# Shaping a nanobody against a lipocalin-like protein

The target, a lipocalin-like domain-containing protein from Pseudomonadota (possibly one domain of it): MVSSPWVGRWQGPEGTYLEITGGPGTYSVTVQNLDGPRSFNAKAGTDTLVFERDGVLETIHAGSGPETGMKWLADKRDCLIVKTGEGYCRD

The starting nanobody: QVQLQESGGGLVQPGGSLRLSCAASGSTIIFFVMGWYRQAPGKQRELVAAIFDDGDPIYADSVKGRFTISRDNAKNTVYLQMNSLKPEDTAVYYCTAYDDRLLTFYWGQGTQVTVSS

Folding the sequences together gives this model.
């Protein structure tokens, strides 16, 4: 799960994206939100990527569009989810 | 599922040192990302340090060079060595465990660290 298949760009609504480069084991994660792109060093766990953002450990896991809690992504099936309301999909 | 018990907190003078311990029970920690958060009165809880299952650590900028996180998987225990303590390090310190197979964070009850001149 947390391997080279996650590498590349995942699209959110309204021009947001999550881009993953690097590996294996250690990745660069770029999150483009309303505040512009921010990059983080992430480390692979068993089923997630883990990185630090603004004083908390954030995690990224795979899931479906409905699991993002975002209506704009509800018809997607291949998504990465940071938390409810922050998800990025390919299909 | 996992219970975390912190110990080693207390009162210390600026420039002093403390070592916090976090004993885990109910499950082995070998697969967990272990960590320490802290919360001062009136402030948000913040990450202090984390250590991955392979022993690789990360630190908040405010503690880099002063604090060291380590783990002893055989004793099911994680430690935080805190050196060169400052009044702004005063907080309740919480041990955490993250099991990424279950997408679950576990939290201890916290231990008070007070640094006063």
């Amino acid at each position: 799960m947390v391997s080279s298949p996650w590498v590349g760009r995942w699209q959110g609504p309204e021009g947001t994206y999550l881009e993953i480069t690097g590996g294996p084991g250690t990745y660069s994660v770029t999150v483009q939100n309303l505040d512009g792109p921010r990059s983080f060093n992430a480390k692979a766990g068993t089923d997630t990527l883990v990185f630090e953002r603004d004083g908390v450990l954030e995690t990224i896991h795979a899931g479906s569009g409905p699991e993002t809690g975002m209506k704009w992504l509800a018809d997607k099936r291949d998504c990465l989810i940071v938390k409810t309301g922050e998800g990025y999909c390919r299909d | 599922q996992v219970q975390l018990q912190e110990s080693g907190g207390g009162l210390v003078q600026p420039g002093g040192s403390l070592r916090l311990s976090c004993a885990a029970s109910g499950s082995t920690i070998i697969f967990f990302v272990m960590g320490w958060y802290r919360q001062a009165p009136g402030k948000q809880r913040e990450l202090v340090a984390a250590i991955f299952d392979d022993g690789d650590p990360i630190y908040a900028d405010s503690v880099k060079g002063r604090f060291t996180i380590s783990r002893d998987n055989a004793k099911n225990t994680v430690y935080l060595q805190m050196n060169s303590l400052k009044p702004e390090d005063t907080a309740v310190y919480y041990c955490t465990a993250y099991d990424d197979r279950l997408l679950t964070f576990y939290w201890g009850q916290g231990t008070q660290v007070t640094v006063s001149s």

The site comprised target strand residues, including Lys43, Val50, Glu52, Leu57, Thr59 and His61, plus loop residues Gly45 to Thr48 and Gly55. The binder initially met it with CDR2, CDR3 and framework residues Tyr37 and Leu47. Numbering is sequential along each chain.

All structures and binding effects here were computed, and however plausible, none was measured. Each step changed the best design so far and was compared with it. Changes always refer to binder residues.

## 1. Phe52Trp + Asp100Ile + Arg101Tyr

Predicted binding was reduced by Phe52Trp + Asp100Ile + Arg101Tyr. In CDR2, Phe52 had rested against target Lys43 and Val50. In CDR3, Asp100 had hydrogen-bonded to the target's Thr46 to Thr48 loop, which Arg101 also touched. Isoleucine's side chain cannot form such bonds, but no reliable complex emerged, and no single change could be blamed.

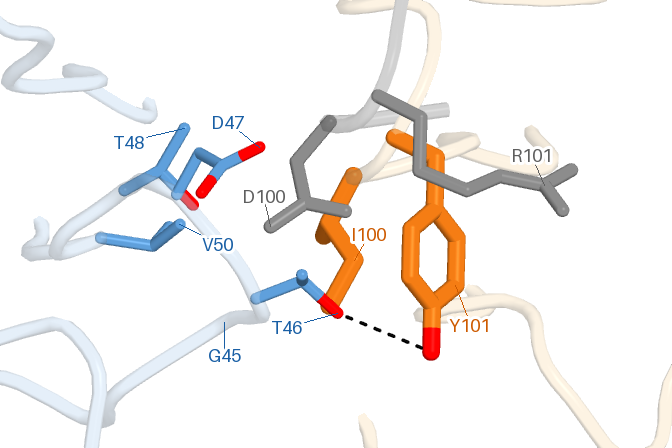
Asp100Ile and Arg101Tyr (old side chains gray, new orange) beside target Gly45 to Thr48 and Val50 (blue). Here and below, any dashes link polar atoms that lie close in one sampled model; the text counts only contacts that most of the models share.

## 2. Pro57Thr + Tyr98Phe + Leu103Arg

With Pro57Thr + Tyr98Phe + Leu103Arg, computed binding went up, and all three were kept. In CDR3, Phe98 retained target Thr59 and added the nonpolar Val50. Arg103 retained target His61, reached Thr48 and formed a salt bridge with Glu67. CDR2 position 57 made no lasting contact either way. The gains perhaps outweighed a new approach between like charges, binder Asp100 and target Asp47, though individual contributions remained unresolved.

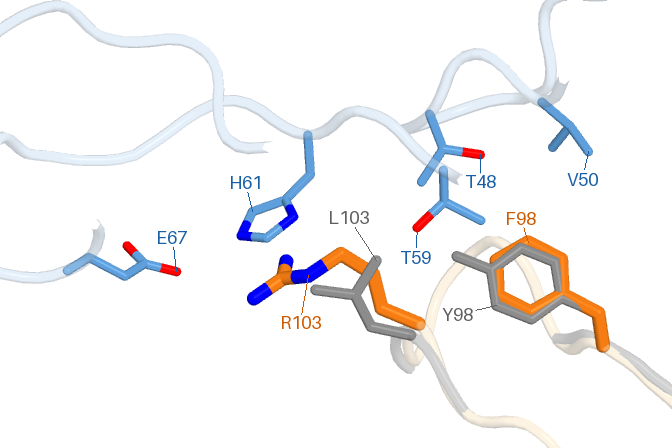
Tyr98Phe and Leu103Arg with target Thr48, Val50, Thr59, His61 and Glu67.

## 3. Phe52Leu + Arg101Lys + Arg103Gly

Phe52Leu + Arg101Lys + Arg103Gly was expected to hurt binding. The binder could not be placed with confidence. Its Arg101 had only grazed the target, so losing the Phe52 ring or the long Arg103 side chain seemed a likelier cause.

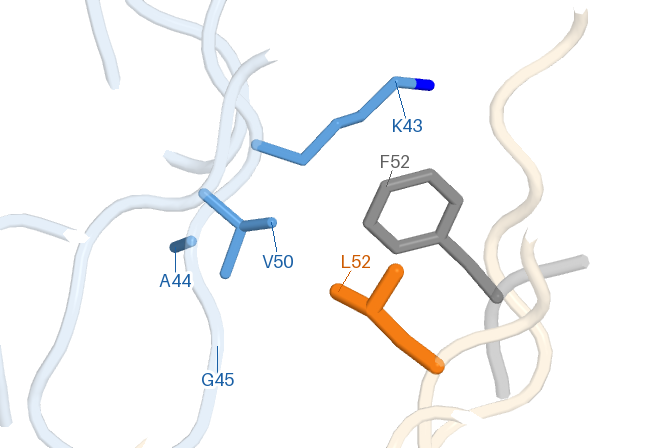
Phe52Leu beside target Lys43, Ala44, Gly45 and Val50.

## 4. Asp100Gln

Asp100Gln sent computed binding sharply down. The aspartate had hydrogen-bonded to the backbone of target Thr46, Asp47 and Thr48. Glutamine can also form hydrogen bonds, but is longer and neutral, and gave no dependable pose. This suggested that the loop suited a short carboxylate despite its own nearby acid.

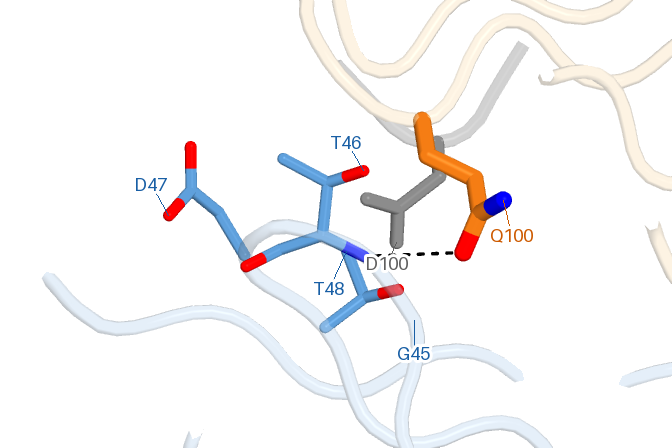
Asp100Gln at the target loop from Gly45 to Thr48.

## 5. Val33Leu

Val33Leu improved predicted binding and was carried forward. This CDR1 valine had only brushed target Leu57, whereas leucine lay against both Leu57 and Val50. The extra carbon probably filled space over this hydrophobic patch, although binder Phe98 lost contact with target Val50.

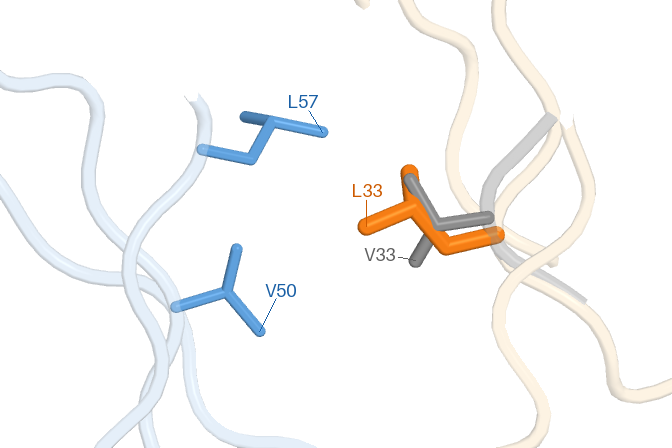
Val33Leu with target Val50 and Leu57.

## 6. Ile58Leu

Predicted binding was essentially unchanged by Ile58Leu, which was not kept. This CDR2 position traded a faint touch on target Leu57 for contact with Glu52. The salt bridge from binder Arg103 to target Glu67, which came and went between models, reappeared without evident benefit.

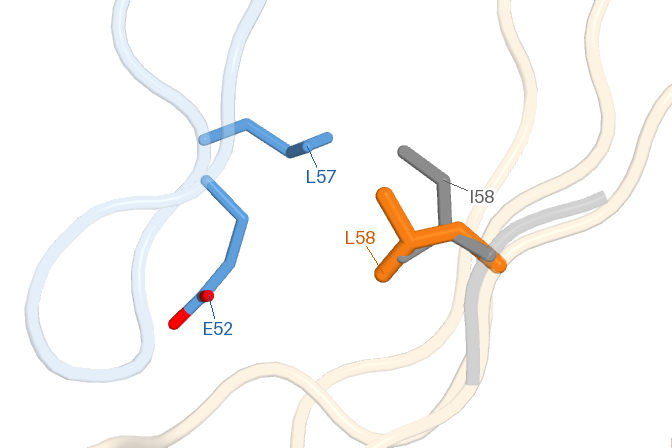
Ile58Leu with target Glu52 and Leu57.

## 7. Ile29Ser

Ile29Ser greatly improved predicted binding and was retained. Neither residue at this CDR1 position steadily touched the target, but nearby binder Phe32 now settled against target Lys43, Ala44 and Gly45. Meanwhile, binder Leu33 lost target Val50, and binder Asp100 gave up some loop contacts. The small, polar serine may have acted indirectly by letting CDR1 sit differently.

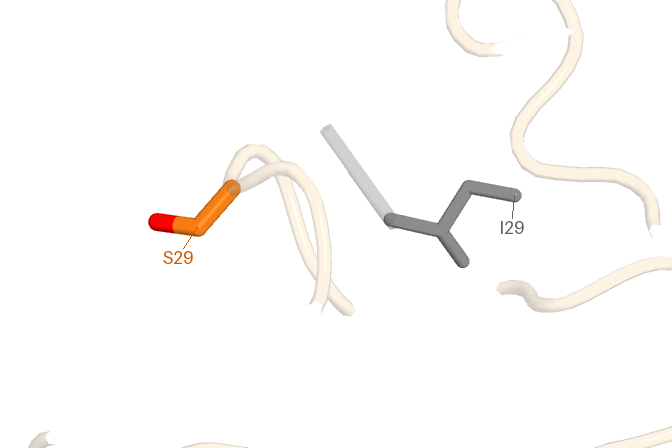
Ile29Ser, with the old binder laid onto the new pose.

## 8. Leu33Lys + Ile58Phe + Asp100Leu

Computed binding went far down with Leu33Lys + Ile58Phe + Asp100Leu. The changes put a charge where the binder had covered target Leu57, added bulk near target Glu52, and removed the side chain bonded to target Thr46. Any could have mattered, and there was no trustworthy structure to distinguish them.

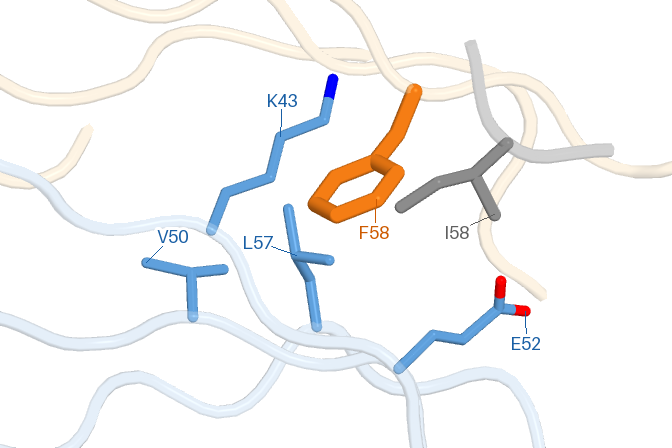
Ile58Phe with target Lys43, Val50, Glu52 and Leu57.

## 9. Leu102Glu

Leu102Glu left predicted binding about the same and was dropped. Neither side chain at this CDR3 position had a stable target partner, which probably explained why a new charge mattered so little.

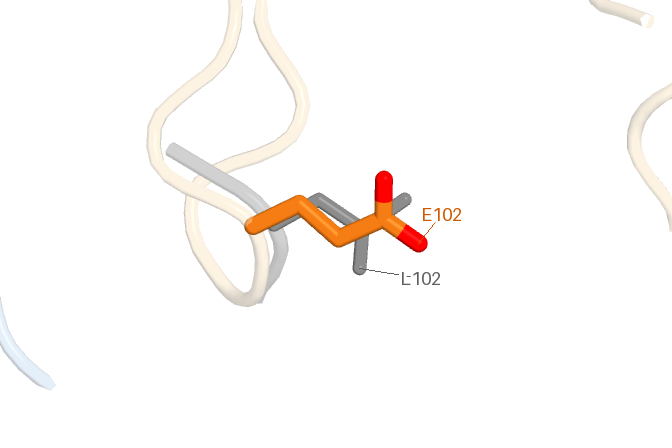
Leu102Glu, with no target residue close enough to draw.

## 10. Asp99Asn + Leu102Glu + Thr104Val

Asp99Asn + Leu102Glu + Thr104Val was expected neither to help nor to hurt appreciably, and was not adopted. Although interspersed with contacting residues in CDR3, these positions made no persistent target contact before or after.

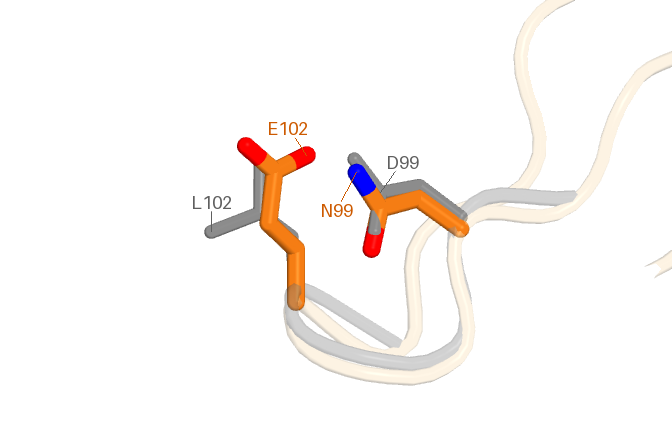
Asp99Asn and Leu102Glu, with no target residue in drawing range.

## 11. Thr104Val

Computed binding stayed roughly level with Thr104Val alone, so threonine remained. Replacing its hydroxyl with a methyl group neither made nor broke a steady target contact.

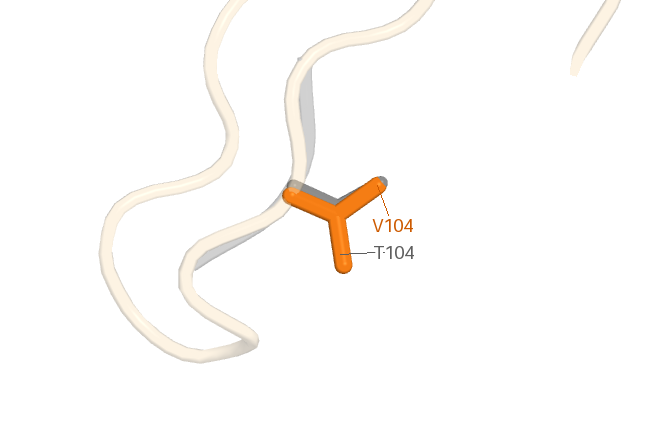
Thr104Val, with no target residue near enough to show.

## 12. Asp54Gly + Arg103Lys + Phe105Arg

Asp54Gly + Arg103Lys + Phe105Arg greatly reduced predicted binding. Asp54 in CDR2 had paired with target Lys43, binder Arg103 had lain along target Thr48 and His61, and Phe105 in CDR3 had covered target Leu57 and Thr59. Removing a salt bridge and putting charge on a largely nonpolar surface were plausible costs, but the new pose was uncertain.

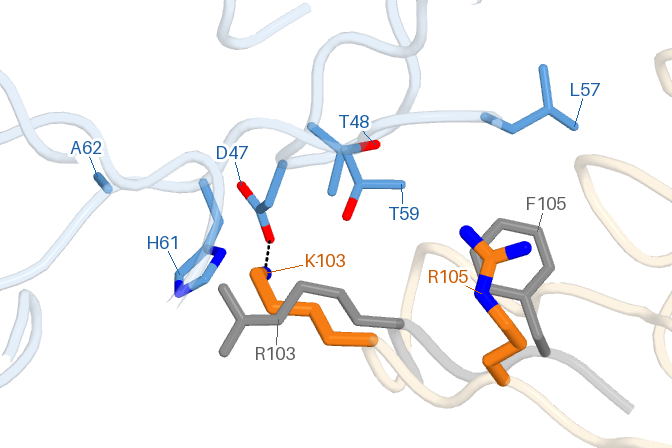
Arg103Lys and Phe105Arg with target residues including Thr48, Leu57, Thr59 and His61.

## 13. Asp54Glu

With Asp54Glu, predicted binding was about unchanged, and aspartate stayed. The longer glutamate preserved the salt bridge to target Lys43, whose flexible side chain could presumably accommodate either acid.

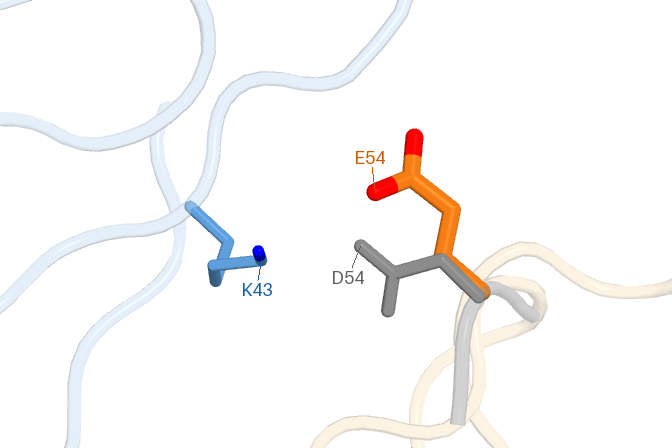
Asp54Glu beside target Lys43.

## 14. Phe32Tyr

Phe32Tyr was expected to hurt binding badly. Tyrosine gained hydrogen bonds to the backbone of target Ala44 and Gly45 but lost contact with Lys43. Binder Tyr37, Ile58 and Phe98 also lost their packing against target Leu57, Glu52 and Val50, respectively. Accommodating the hydroxyl may have shifted the binder, costing more than the new bonds returned.

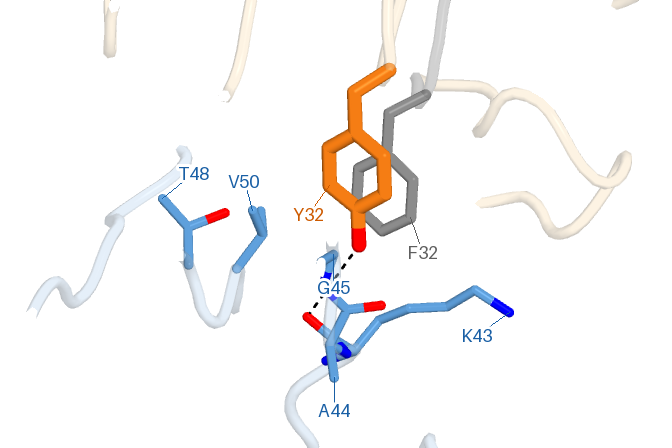
Phe32Tyr with target Lys43, Ala44, Gly45, Thr48 and Val50.

## 15. Asp100Leu

Computed binding went steeply down with Asp100Leu alone. Leucine touched target Gly45, Thr46 and Thr48, but the hydrogen bonds to Thr46 disappeared. Binder Phe98 gained target Thr48, while packing at target Lys43 and Glu52 thinned. Together with the glutamine result, this suggested that neither nonpolar contact nor a longer amide could replace aspartate's bonding geometry.

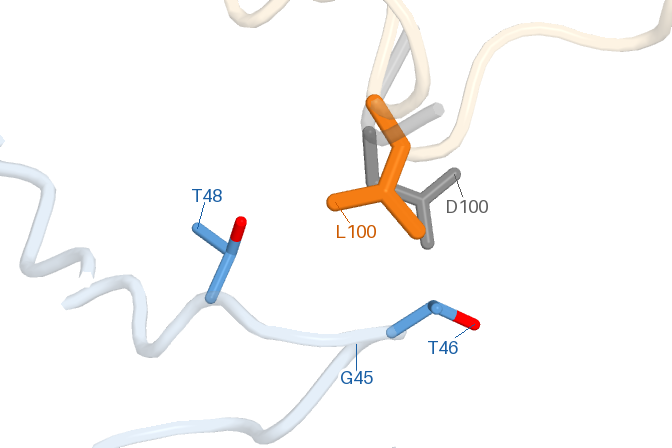
Asp100Leu with target Gly45, Thr46 and Thr48.

## 16. Phe52Asp

Predicted binding was much reduced by Phe52Asp. The ring had spanned target Lys43 and Val50, whereas aspartate scarcely reached Lys43 and formed no salt bridge. Framework Tyr37 and Leu47 lost packing too. This position apparently needed nonpolar surface against the valine and the lysine's hydrocarbon stem more than an opposite charge.

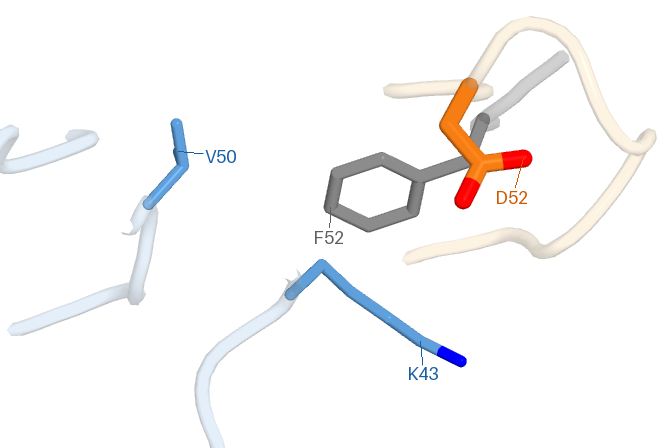
Phe52Asp with target Lys43 and Val50.

## 17. Phe105Tyr

Phe105Tyr brought computed binding down. The ring stayed against target Leu57 but no longer met Thr59, perhaps because the added hydroxyl favored a different orientation.

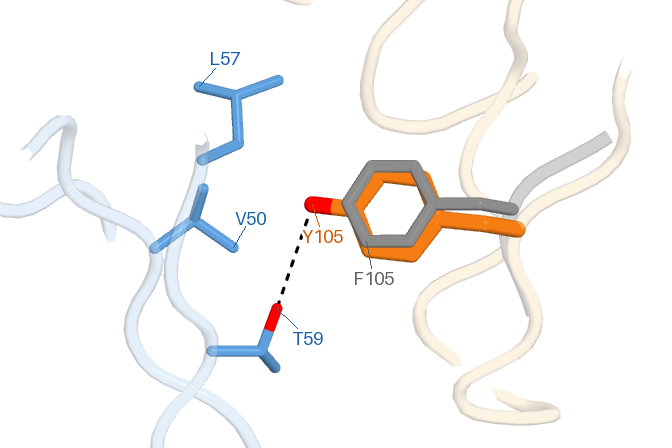
Phe105Tyr with target Val50, Leu57 and Thr59.

## 18. Leu33Tyr + Phe52Tyr + Arg103Asn

Leu33Tyr + Phe52Tyr + Arg103Asn strongly reduced predicted binding. Both tyrosines kept their predecessors' partners, and binder Tyr33 added target Val50, but the shorter Asn103 only skimmed target Thr59 and His61. Binder Tyr37, Ile58 and Phe98 lost packing. Crowding and lost reach may both have contributed.

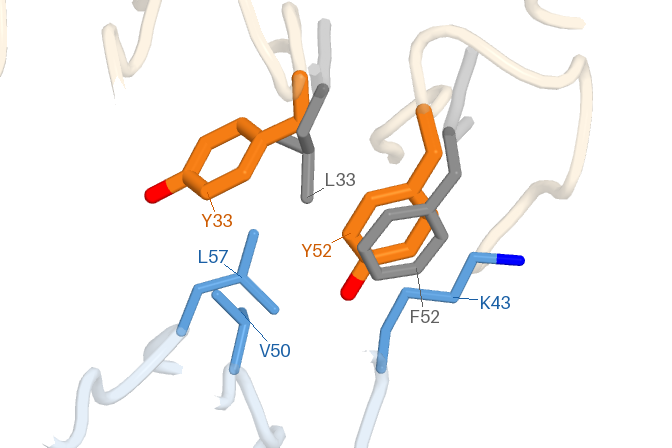
Phe52Tyr and Leu33Tyr with target Lys43, Val50 and Leu57.

## What this target wants from a binder

The best design overall came from step 7 and carried Ile29Ser + Val33Leu + Pro57Thr + Tyr98Phe + Leu103Arg. Its interface was confidently modelled, and predicted binding was greatly improved over the start.

Its sequence: QVQLQESGGGLVQPGGSLRLSCAASGSTSIFFLMGWYRQAPGKQRELVAAIFDDGDTIYADSVKGRFTISRDNAKNTVYLQMNSLKPEDTAVYYCTAFDDRLRTFYWGQGTQVTVSS

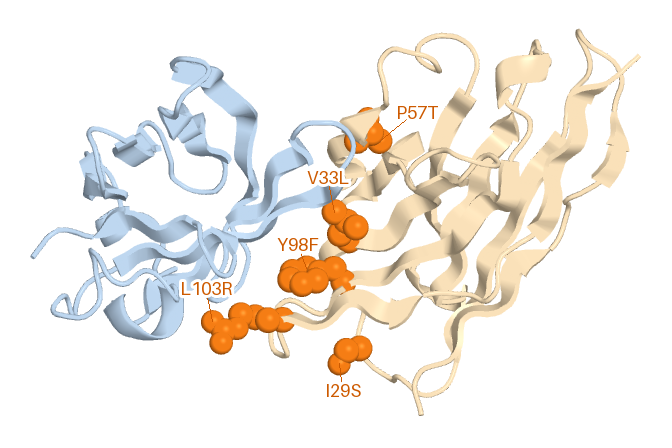
The final complex, with the target pale blue, the binder pale orange and side chains differing from the start as orange spheres.

The predictions favored a nonpolar center: binder Phe32 and Phe52 against target Lys43 and Val50, and binder Leu33, Phe98 and Phe105 across target Val50, Leu57 and Thr59. Framework Tyr37 and Leu47 added packing and hydrogen bonds to the target backbone, while binder Ile58 met target Glu52.

Around that center, the favored design held binder Asp100 at target Thr46, acids at binder positions 54 and 56 beside target Lys43, and the long binder Arg103 along target Thr48 and His61. Either acid served at 54, and arginine's contribution was never isolated. Serine was preferred to isoleucine at binder position 29 despite lacking steady contact, whereas 99, 102 and 104 tolerated the changes tried.

The predictions argued against tyrosine at binder positions 32 and 105, aspartate at 52, and glutamine or leucine at 100. New contacts did not ensure better computed binding when established ones were lost in exchange.